How can antibody loops grip a surface that mixes exposed backbone, branched hydrocarbon side chains, amides and lysines? Burying the hydrocarbon is favorable, but each polar group buried with it needs a partner to replace water. This is the problem posed by a patch of strands and loops on our target, a cyclic nucleotide-binding protein from Cyanophyceae.

The target sequence: MLNPVVTIEIFQKQAEPQIYTAGQIIFAEGQPGDFMFGIITGEINILVNGKVVETITSGDVFGTGVLVSIKNRTYTAIAKTECKLVSLDEKRFLFAVQETPMFALHVIKNYSERLSRLQHMV

The starting binder, an antibody Fv: VH: QVQLVQSGAEVKKPGASVKVSCKASGYTFTDYGINWVRQATGQGLEWMGWMNPKDGKTGYAQKFQGRVTMTRNTSISTAYMELSSLRSEDTAVYYCARNRSPIDEMVEEGLAVWGQGTTVTVSS VL: QSVLTQPPSVSAAPGQKVTISCSGSSSPVFAVGVYWYQQLPGTAPKLLIYSNDDRPSGIPDRFSGSKSGTSATLGITGLQTGDEADYYCGTHGINTPLDTVFGGGTKLTVL

Here is the predicted structure of the unmutated complex.
Amino acid sequence: MLNPVVTIEIFQKQAEPQIYTAGQIIFAEGQPGDFMFGIITGEINILVNGKVVETITSGDVFGTGVLVSIKNRTYTAIAKTECKLVSLDEKRFLFAVQETPMFALHVIKNYSERLSRLQHMV
Amino acid sequence: QVQLVQSGAEVKKPGASVKVSCKASGYTFTDYGINWVRQATGQGLEWMGWMNPKDGKTGYAQKFQGRVTMTRNTSISTAYMELSSLRSEDTAVYYCARNRSPIDEMVEEGLAVWGQGTTVTVSS
Amino acid sequence: QSVLTQPPSVSAAPGQKVTISCSGSSSPVFAVGVYWYQQLPGTAPKLLIYSNDDRPSGIPDRFSGSKSGTSATLGITGLQTGDEADYYCGTHGINTPLDTVFGGGTKLTVL
Repeated sequence: MLNPVVTIEIFQKQAEPQIYTAGQIIFAEGQPGDFMFGIITGEINILVNGKVVETITSGDVFGTGVLVSIKNRTYTAIAKTECKLVSLDEKRFLFAVQETPMFALHVIKNYSERLSRLQHMV
Repeated sequence: QVQLVQSGAEVKKPGASVKVSCKASGYTFTDYGINWVRQATGQGLEWMGWMNPKDGKTGYAQKFQGRVTMTRNTSISTAYMELSSLRSEDTAVYYCARNRSPIDEMVEEGLAVWGQGTTVTVSS
Repeated sequence: QSVLTQPPSVSAAPGQKVTISCSGSSSPVFAVGVYWYQQLPGTAPKLLIYSNDDRPSGIPDRFSGSKSGTSATLGITGLQTGDEADYYCGTHGINTPLDTVFGGGTKLTVL
């Protein structure tokens, strides 16, 4: 099954994935942003109100809110390990959806699975 | 009991070096970062740097780059801080402190365990 | 040098409430959280609050923390004479969450 990260890599502006070192902040809660991200390798901690609420890994996407009219980041994303990330701005996200409509379904699937996990937490 | 016990007070002359030790007990020494923080009399806390006991990697505050070296001996669960080219302004209490969370979790929940402090006096 | 600003002192009577502020200069300050330390006279600092509003085991719930944007607050209710101490906020450096930055400290006097 093709994951959404493969499509992000194909359509991103940069020729190669960007490397983030362990502990590096990808973006911070409350900041404006222009990009969504996909994880090729590594782990990312998701923080809300100073607390790790989730750890995501290869094949996961994050930071999409700024592409769908949520102007500011609603969480902080930090590299837990060294990470290779790929990214799309709004223009390239829309183009990827136009050229590969299944990309949108793969992004929805990724978020739906994460939402289900969070909803089952007690 | 998780504990950090530091070496005793030191009196040094300007231009000398000092090496403070910090012996850890009650936990797995290599799992947690060790920080060094100093405090001059009547002054605030000043972070000096961080050391990972597992691999010896360090990160130093810019103010101390080139003068500070942080090391460890894992076989005796002991961290060290060495400060060179001492000046009178380096007179302070030096603390070692351990992160609350294991270093590879990258959740940095503050400095939960502190040593008792080591007074270093630099005078001519 | 600290990029975190605290008032140099605050005071209140026993039994009352006091707040101590901590202001950062710009984003992404506090991105990974705010910490508070109590330093009683002649002792090492002690962690009071981590991750903005969590208390370590053994810290009573009359100590509370909050964060909004680049501003953080330590609240102390039911003040006791034993609360007279220096209070420091802390956070992570800009480059990694492993680096630590302290505020200048606030002396609390209980009158």

All structures and binding effects here are model predictions, and experiments might show otherwise. Binder residues are marked heavy or light and numbered sequentially along each chain. Each mutant is compared with the parent sequence, the best design so far, and its mutations are kept only if it does better.

Does binding get better or worse on changing heavy Glu105 to Leu? Worse, the prediction says. In CDR-H3, the glutamate forms a salt bridge with target Lys80, and its backbone hydrogen-bonds to target Asn45. Leucine cannot pair with a charge, but the mutant has no reliable modelled placement, so the cause is uncertain.

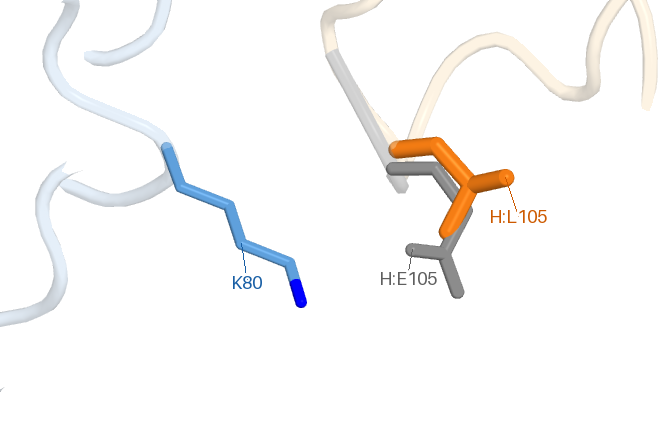
Heavy Glu105 to Leu beside target Lys80, with the old side chain gray, the new one orange and the target blue. Dashes in these pictures mark polar contacts in a single prediction; the discussion ignores those that don't recur across predictions.

Is the binder improved by heavy Arg100 to Asn? It appears not; predicted binding worsens. This CDR-H3 arginine has no lasting contact with the target, and the mutant's position is unclear, so contacts do not explain the loss.

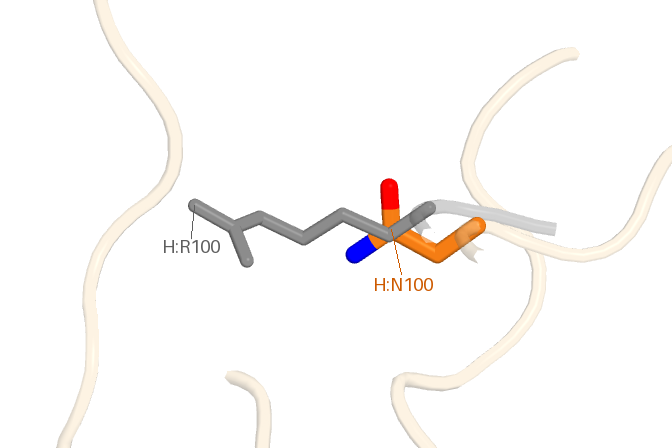
Heavy Arg100 to Asn, with no target residue near enough to draw.

Would light Ser27 to Arg disrupt binding? Yes, binding is expected to weaken. The CDR-L1 serine only grazes target Gln31. No dependable complex emerges with arginine, whose long, charged side chain may fit poorly here.

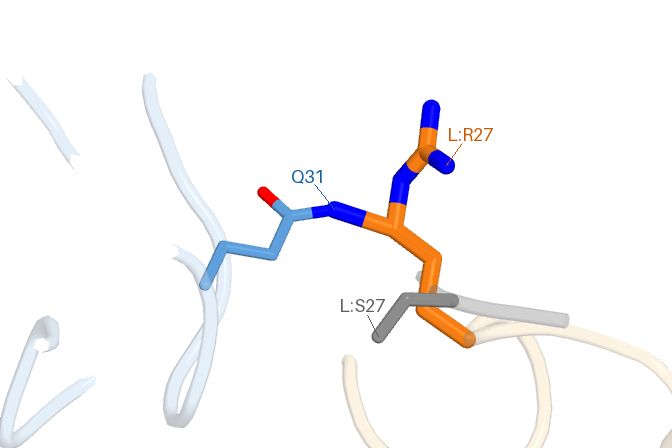
Light Ser27 to Arg beside target Gln31.

Can you tell whether light Val32 to Tyr helps or harms binding? It harms it, by prediction. This CDR-L1 valine rests against target Leu47 and Ile78, hydrocarbon on hydrocarbon. The mutant cannot be placed with confidence, and a plausible inference is that the ring is too bulky for that patch.

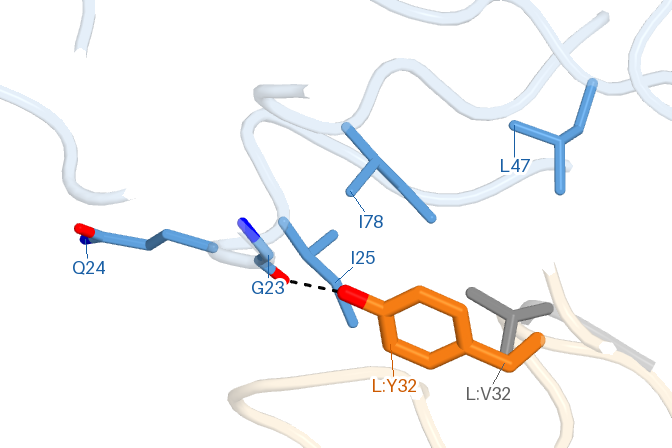
Light Val32 to Tyr with target Ile25, Leu47 and Ile78.

Do heavy Glu105 to Tyr and light Ser51 to His improve the binder? Apparently not; computed binding declines. Tyrosine removes the charge facing target Lys80. In CDR-L2, the serine hydrogen-bonds to the backbone of target Gly50 and, through its own backbone, to target Lys51. Histidine might crowd that arrangement, but the new contacts are unknown and neither mutation can be singled out.

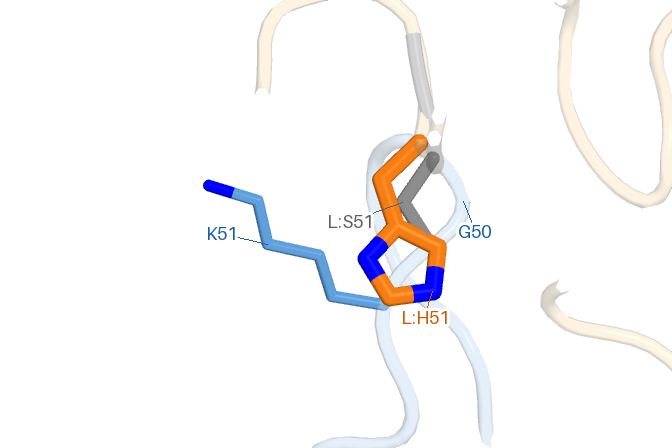
Light Ser51 to His beside target Gly50 and Lys51.

Would heavy Glu105 to Arg with heavy Val107 to Lys disrupt binding? Yes, modelled binding suffers. Positive charges replace both the partner of target Lys80 and a valine lying against target Val52. Repulsion or lost nonpolar packing could be responsible, though there is no trustworthy mutant structure to check.

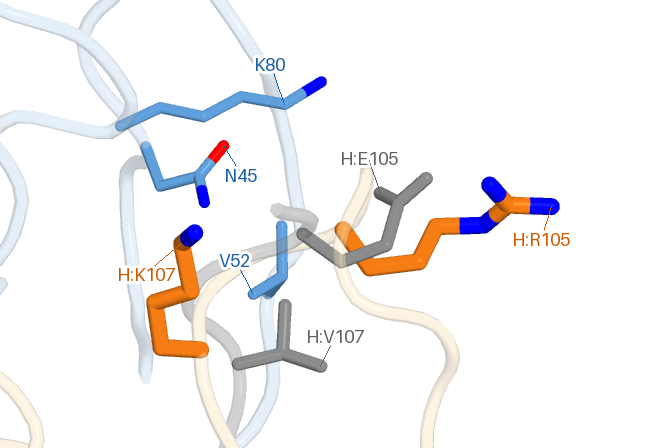
Heavy Glu105 to Arg and heavy Val107 to Lys with target Asn45, Val52 and Lys80.

Is binding worse or better with light Ser27 to Leu? Better, according to the prediction, and this mutant becomes the parent sequence. Where serine merely brushes target Gln31, leucine settles against both Gly30 and Gln31. Since arginine does worse here, the gain probably reflects nonpolar shape more than size alone. Meanwhile heavy Glu105 loses its salt bridge to target Lys80, suggesting that this pairing is dispensable.

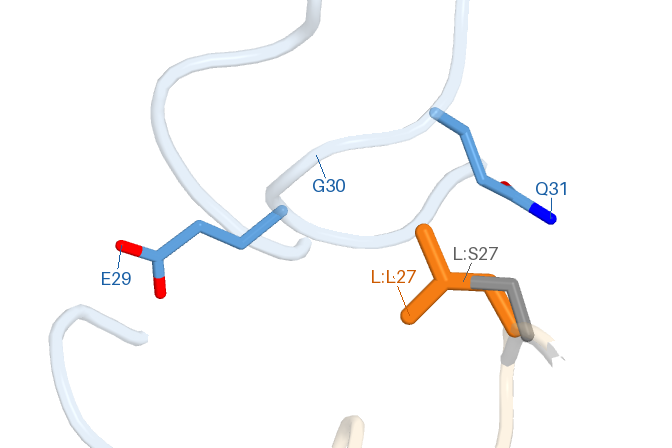
Light Ser27 to Leu with target Glu29, Gly30 and Gln31.

Is the binder improved by heavy Met106 to Phe with light Asp54 to Asn? It appears not; predicted binding is far worse. The flexible methionine fits against target Ala22, Gly23 and Lys80, while the aspartate forms a salt bridge with target Lys51. The mutant finds no convincing arrangement. A rigid ring may not follow methionine's contours, but the lost charge could also contribute.

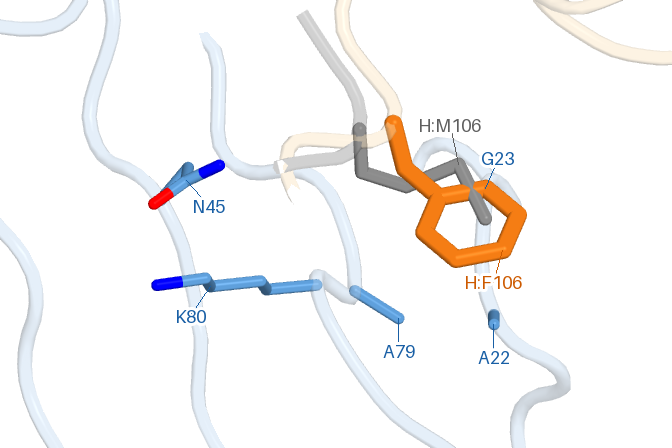
Heavy Met106 to Phe with target Ala22, Gly23 and Lys80.

Would light Pro28 to Arg disrupt binding? Yes, severely, in the computed comparison. This CDR-L1 proline hardly meets target Ala28 and Gln31, and arginine's contacts are unresolved. So little contact cannot explain the drop; perhaps proline's ring holds the loop in shape.

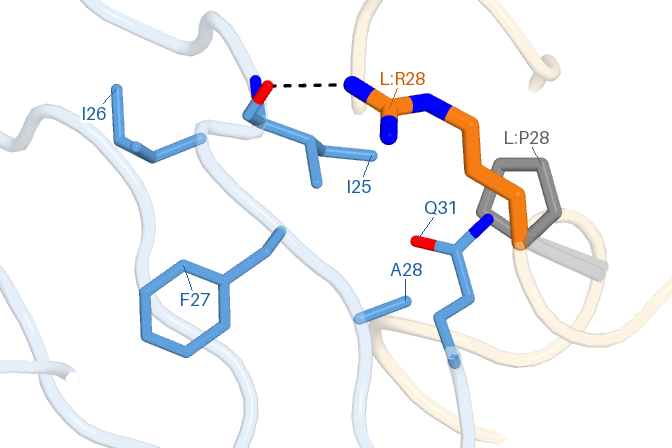
Light Pro28 to Arg with target Ile25, Ala28 and Gln31.

Does binding strengthen or weaken with heavy Asp104 to Met and light Ala31 to Asp? It is predicted to weaken greatly, leaving the binder's position uncertain. Heavy Asp104 only skims target Lys80, while the backbone of light Ala31 hydrogen-bonds to target Thr76. Burying a charge beside that bond could be costly, although either mutation may be at fault.

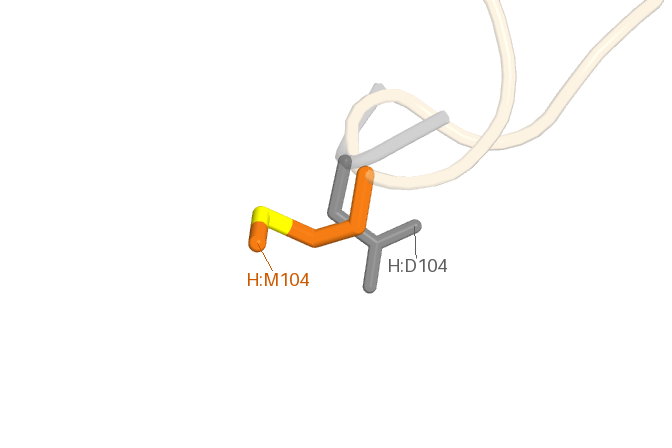
Heavy Asp104 to Met laid onto the parent's pose, with no target residue near enough to draw.

Do heavy Asp104 to Ala and light Ser51 to Met make a better binder? It seems not; modelled binding falls sharply, with no clear bound arrangement. The mutant gives up a marginal contact's acidic group near target Lys80 and the hydroxyl that bonds to target Gly50. Both binder positions have changed only in double mutants, so their separate importance remains open.

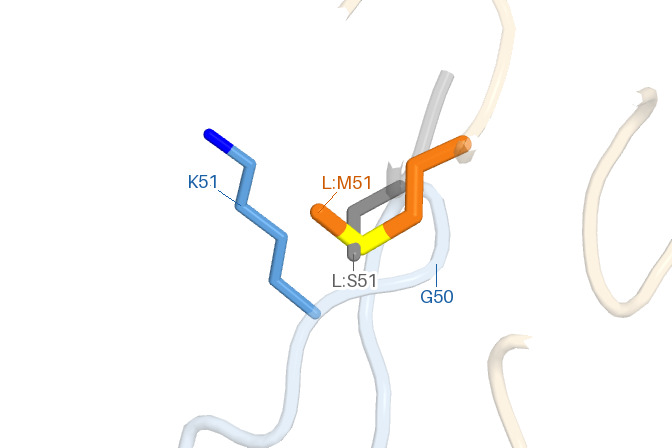
Light Ser51 to Met beside target Gly50 and Lys51.

Would light Pro97 to Val disrupt binding? No, it greatly enhances predicted binding and joins the parent sequence. In CDR-L3, proline leans only on target Gly23. Valine covers target Gly23, Ile25 and Ile78 and adds a backbone-to-backbone hydrogen bond with Gly23, plausibly because it has the amide hydrogen that proline lacks.

Other contacts shift too. Light Asn95 and Thr96 gain hydrogen bonds to the backbones of target Ile25 and Gly23, respectively, and light Ala31 meets target Ala28. Light Asp53 loses its hydrogen bond to target Asn49.

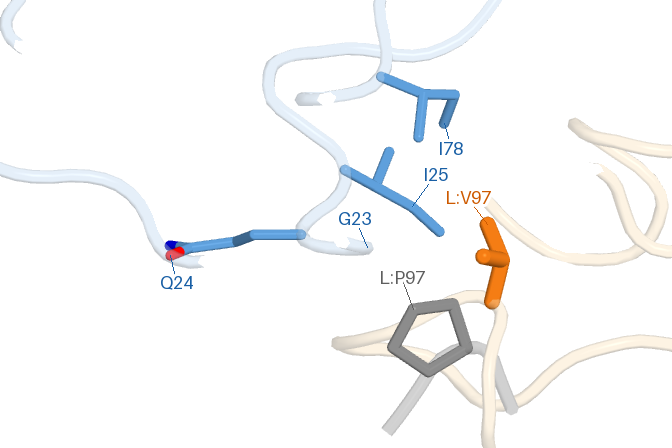
Light Pro97 to Val with target Gly23, Gln24, Ile25 and Ile78.

Does binding get worse or better with light Asp54 to Gln? Most likely neither, by prediction, so the parent sequence stays. The CDR-L2 salt bridge with target Lys51 gives way to packing against that lysine. Light Ser51 also loses its bond to target Lys51, and light Asn52 its bond to the backbone of target Asn49, at no evident net cost.

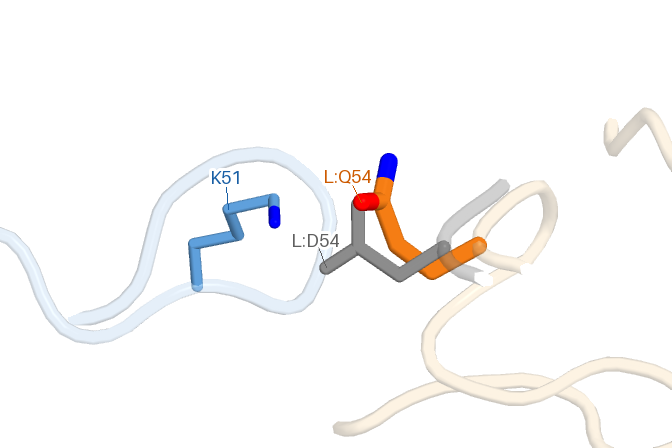
Light Asp54 to Gln beside target Lys51.

Is the binder improved by light Asp54 to Tyr? It appears not; expected binding is about the same, and aspartate remains. Tyrosine likewise trades the salt bridge for packing against target Lys51. Lysine has a long hydrocarbon stem, and covering it may offset the lost charge pairing.

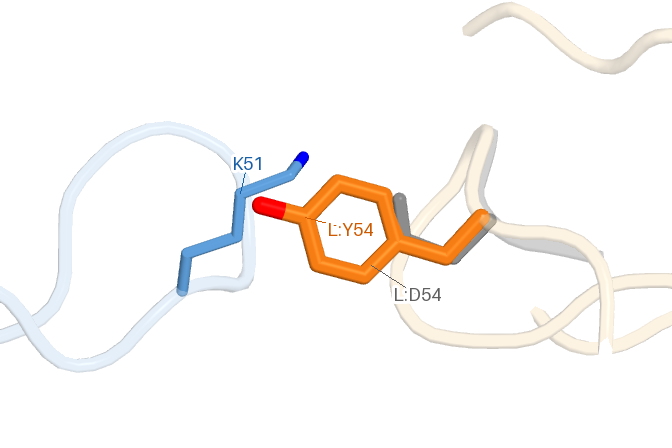
Light Asp54 to Tyr beside target Lys51.

Would heavy Glu108 to Leu with light His92 to Asn disrupt binding? No, computed binding improves, and both mutations are kept. Neither residue at heavy 108 steadily touches the target, and asparagine gives up histidine's packing against target Ile25. The hydrogen bonds from light Asn95 and Thr96 also disappear. The contacts do not explain this gain, and neither mutation can take the credit alone.

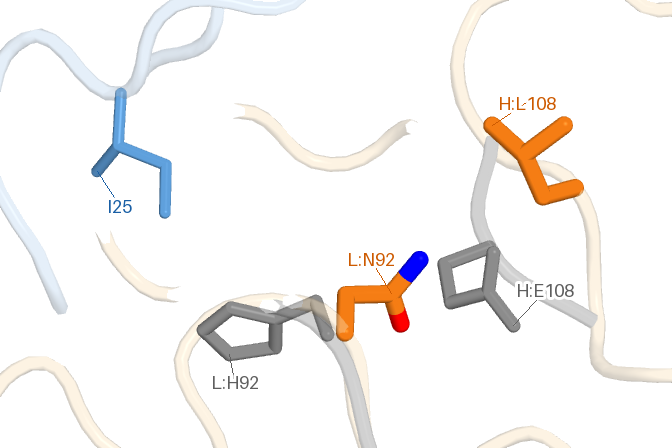
Light His92 to Asn and heavy Glu108 to Leu, with target Ile25.

The best design therefore carries light Ser27 to Leu, light His92 to Asn, light Pro97 to Val and heavy Glu108 to Leu. It is predicted to bind far better than the starting design, with a confidently modelled interface.

Its sequence: VH: QVQLVQSGAEVKKPGASVKVSCKASGYTFTDYGINWVRQATGQGLEWMGWMNPKDGKTGYAQKFQGRVTMTRNTSISTAYMELSSLRSEDTAVYYCARNRSPIDEMVLEGLAVWGQGTTVTVSS VL: QSVLTQPPSVSAAPGQKVTISCSGSSLPVFAVGVYWYQQLPGTAPKLLIYSNDDRPSGIPDRFSGSKSGTSATLGITGLQTGDEADYYCGTNGINTVLDTVFGGGTKLTVL

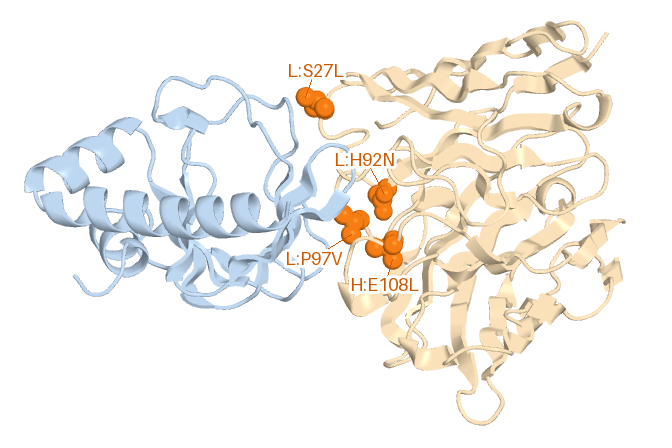
The final complex, with the target pale blue, the binder pale orange and the side chains that differ from the start as orange spheres.

What, then, does this target want? The predictions favor modest nonpolar side chains paired with backbone hydrogen bonds. Light Val97 offers both at target Gly23 while covering Ile25 and Ile78, and light Leu27 lies along target Gly30 and Gln31. They also favor keeping compact light Val32 against target Leu47 and Ile78, and small light Ala31 by target Thr76. On the heavy chain, Met106 and Val107 supply nonpolar packing, and Glu105 holds target Asn45 through its backbone.

Around target Asn49, Gly50 and Lys51, the modelled interface is polar, using light Ser51, Asn52 and Asp53, while light 54 accepts aspartate, glutamine or tyrosine. The predictions disfavor arginine at light 27 or 28, tyrosine at light 32, asparagine at heavy 100 and leucine at heavy 105. Less certainly, since the evidence comes from double mutants, they caution against bulk at light 51, a ring at heavy 106, charge at light 31 or heavy 107, and replacing heavy Asp104.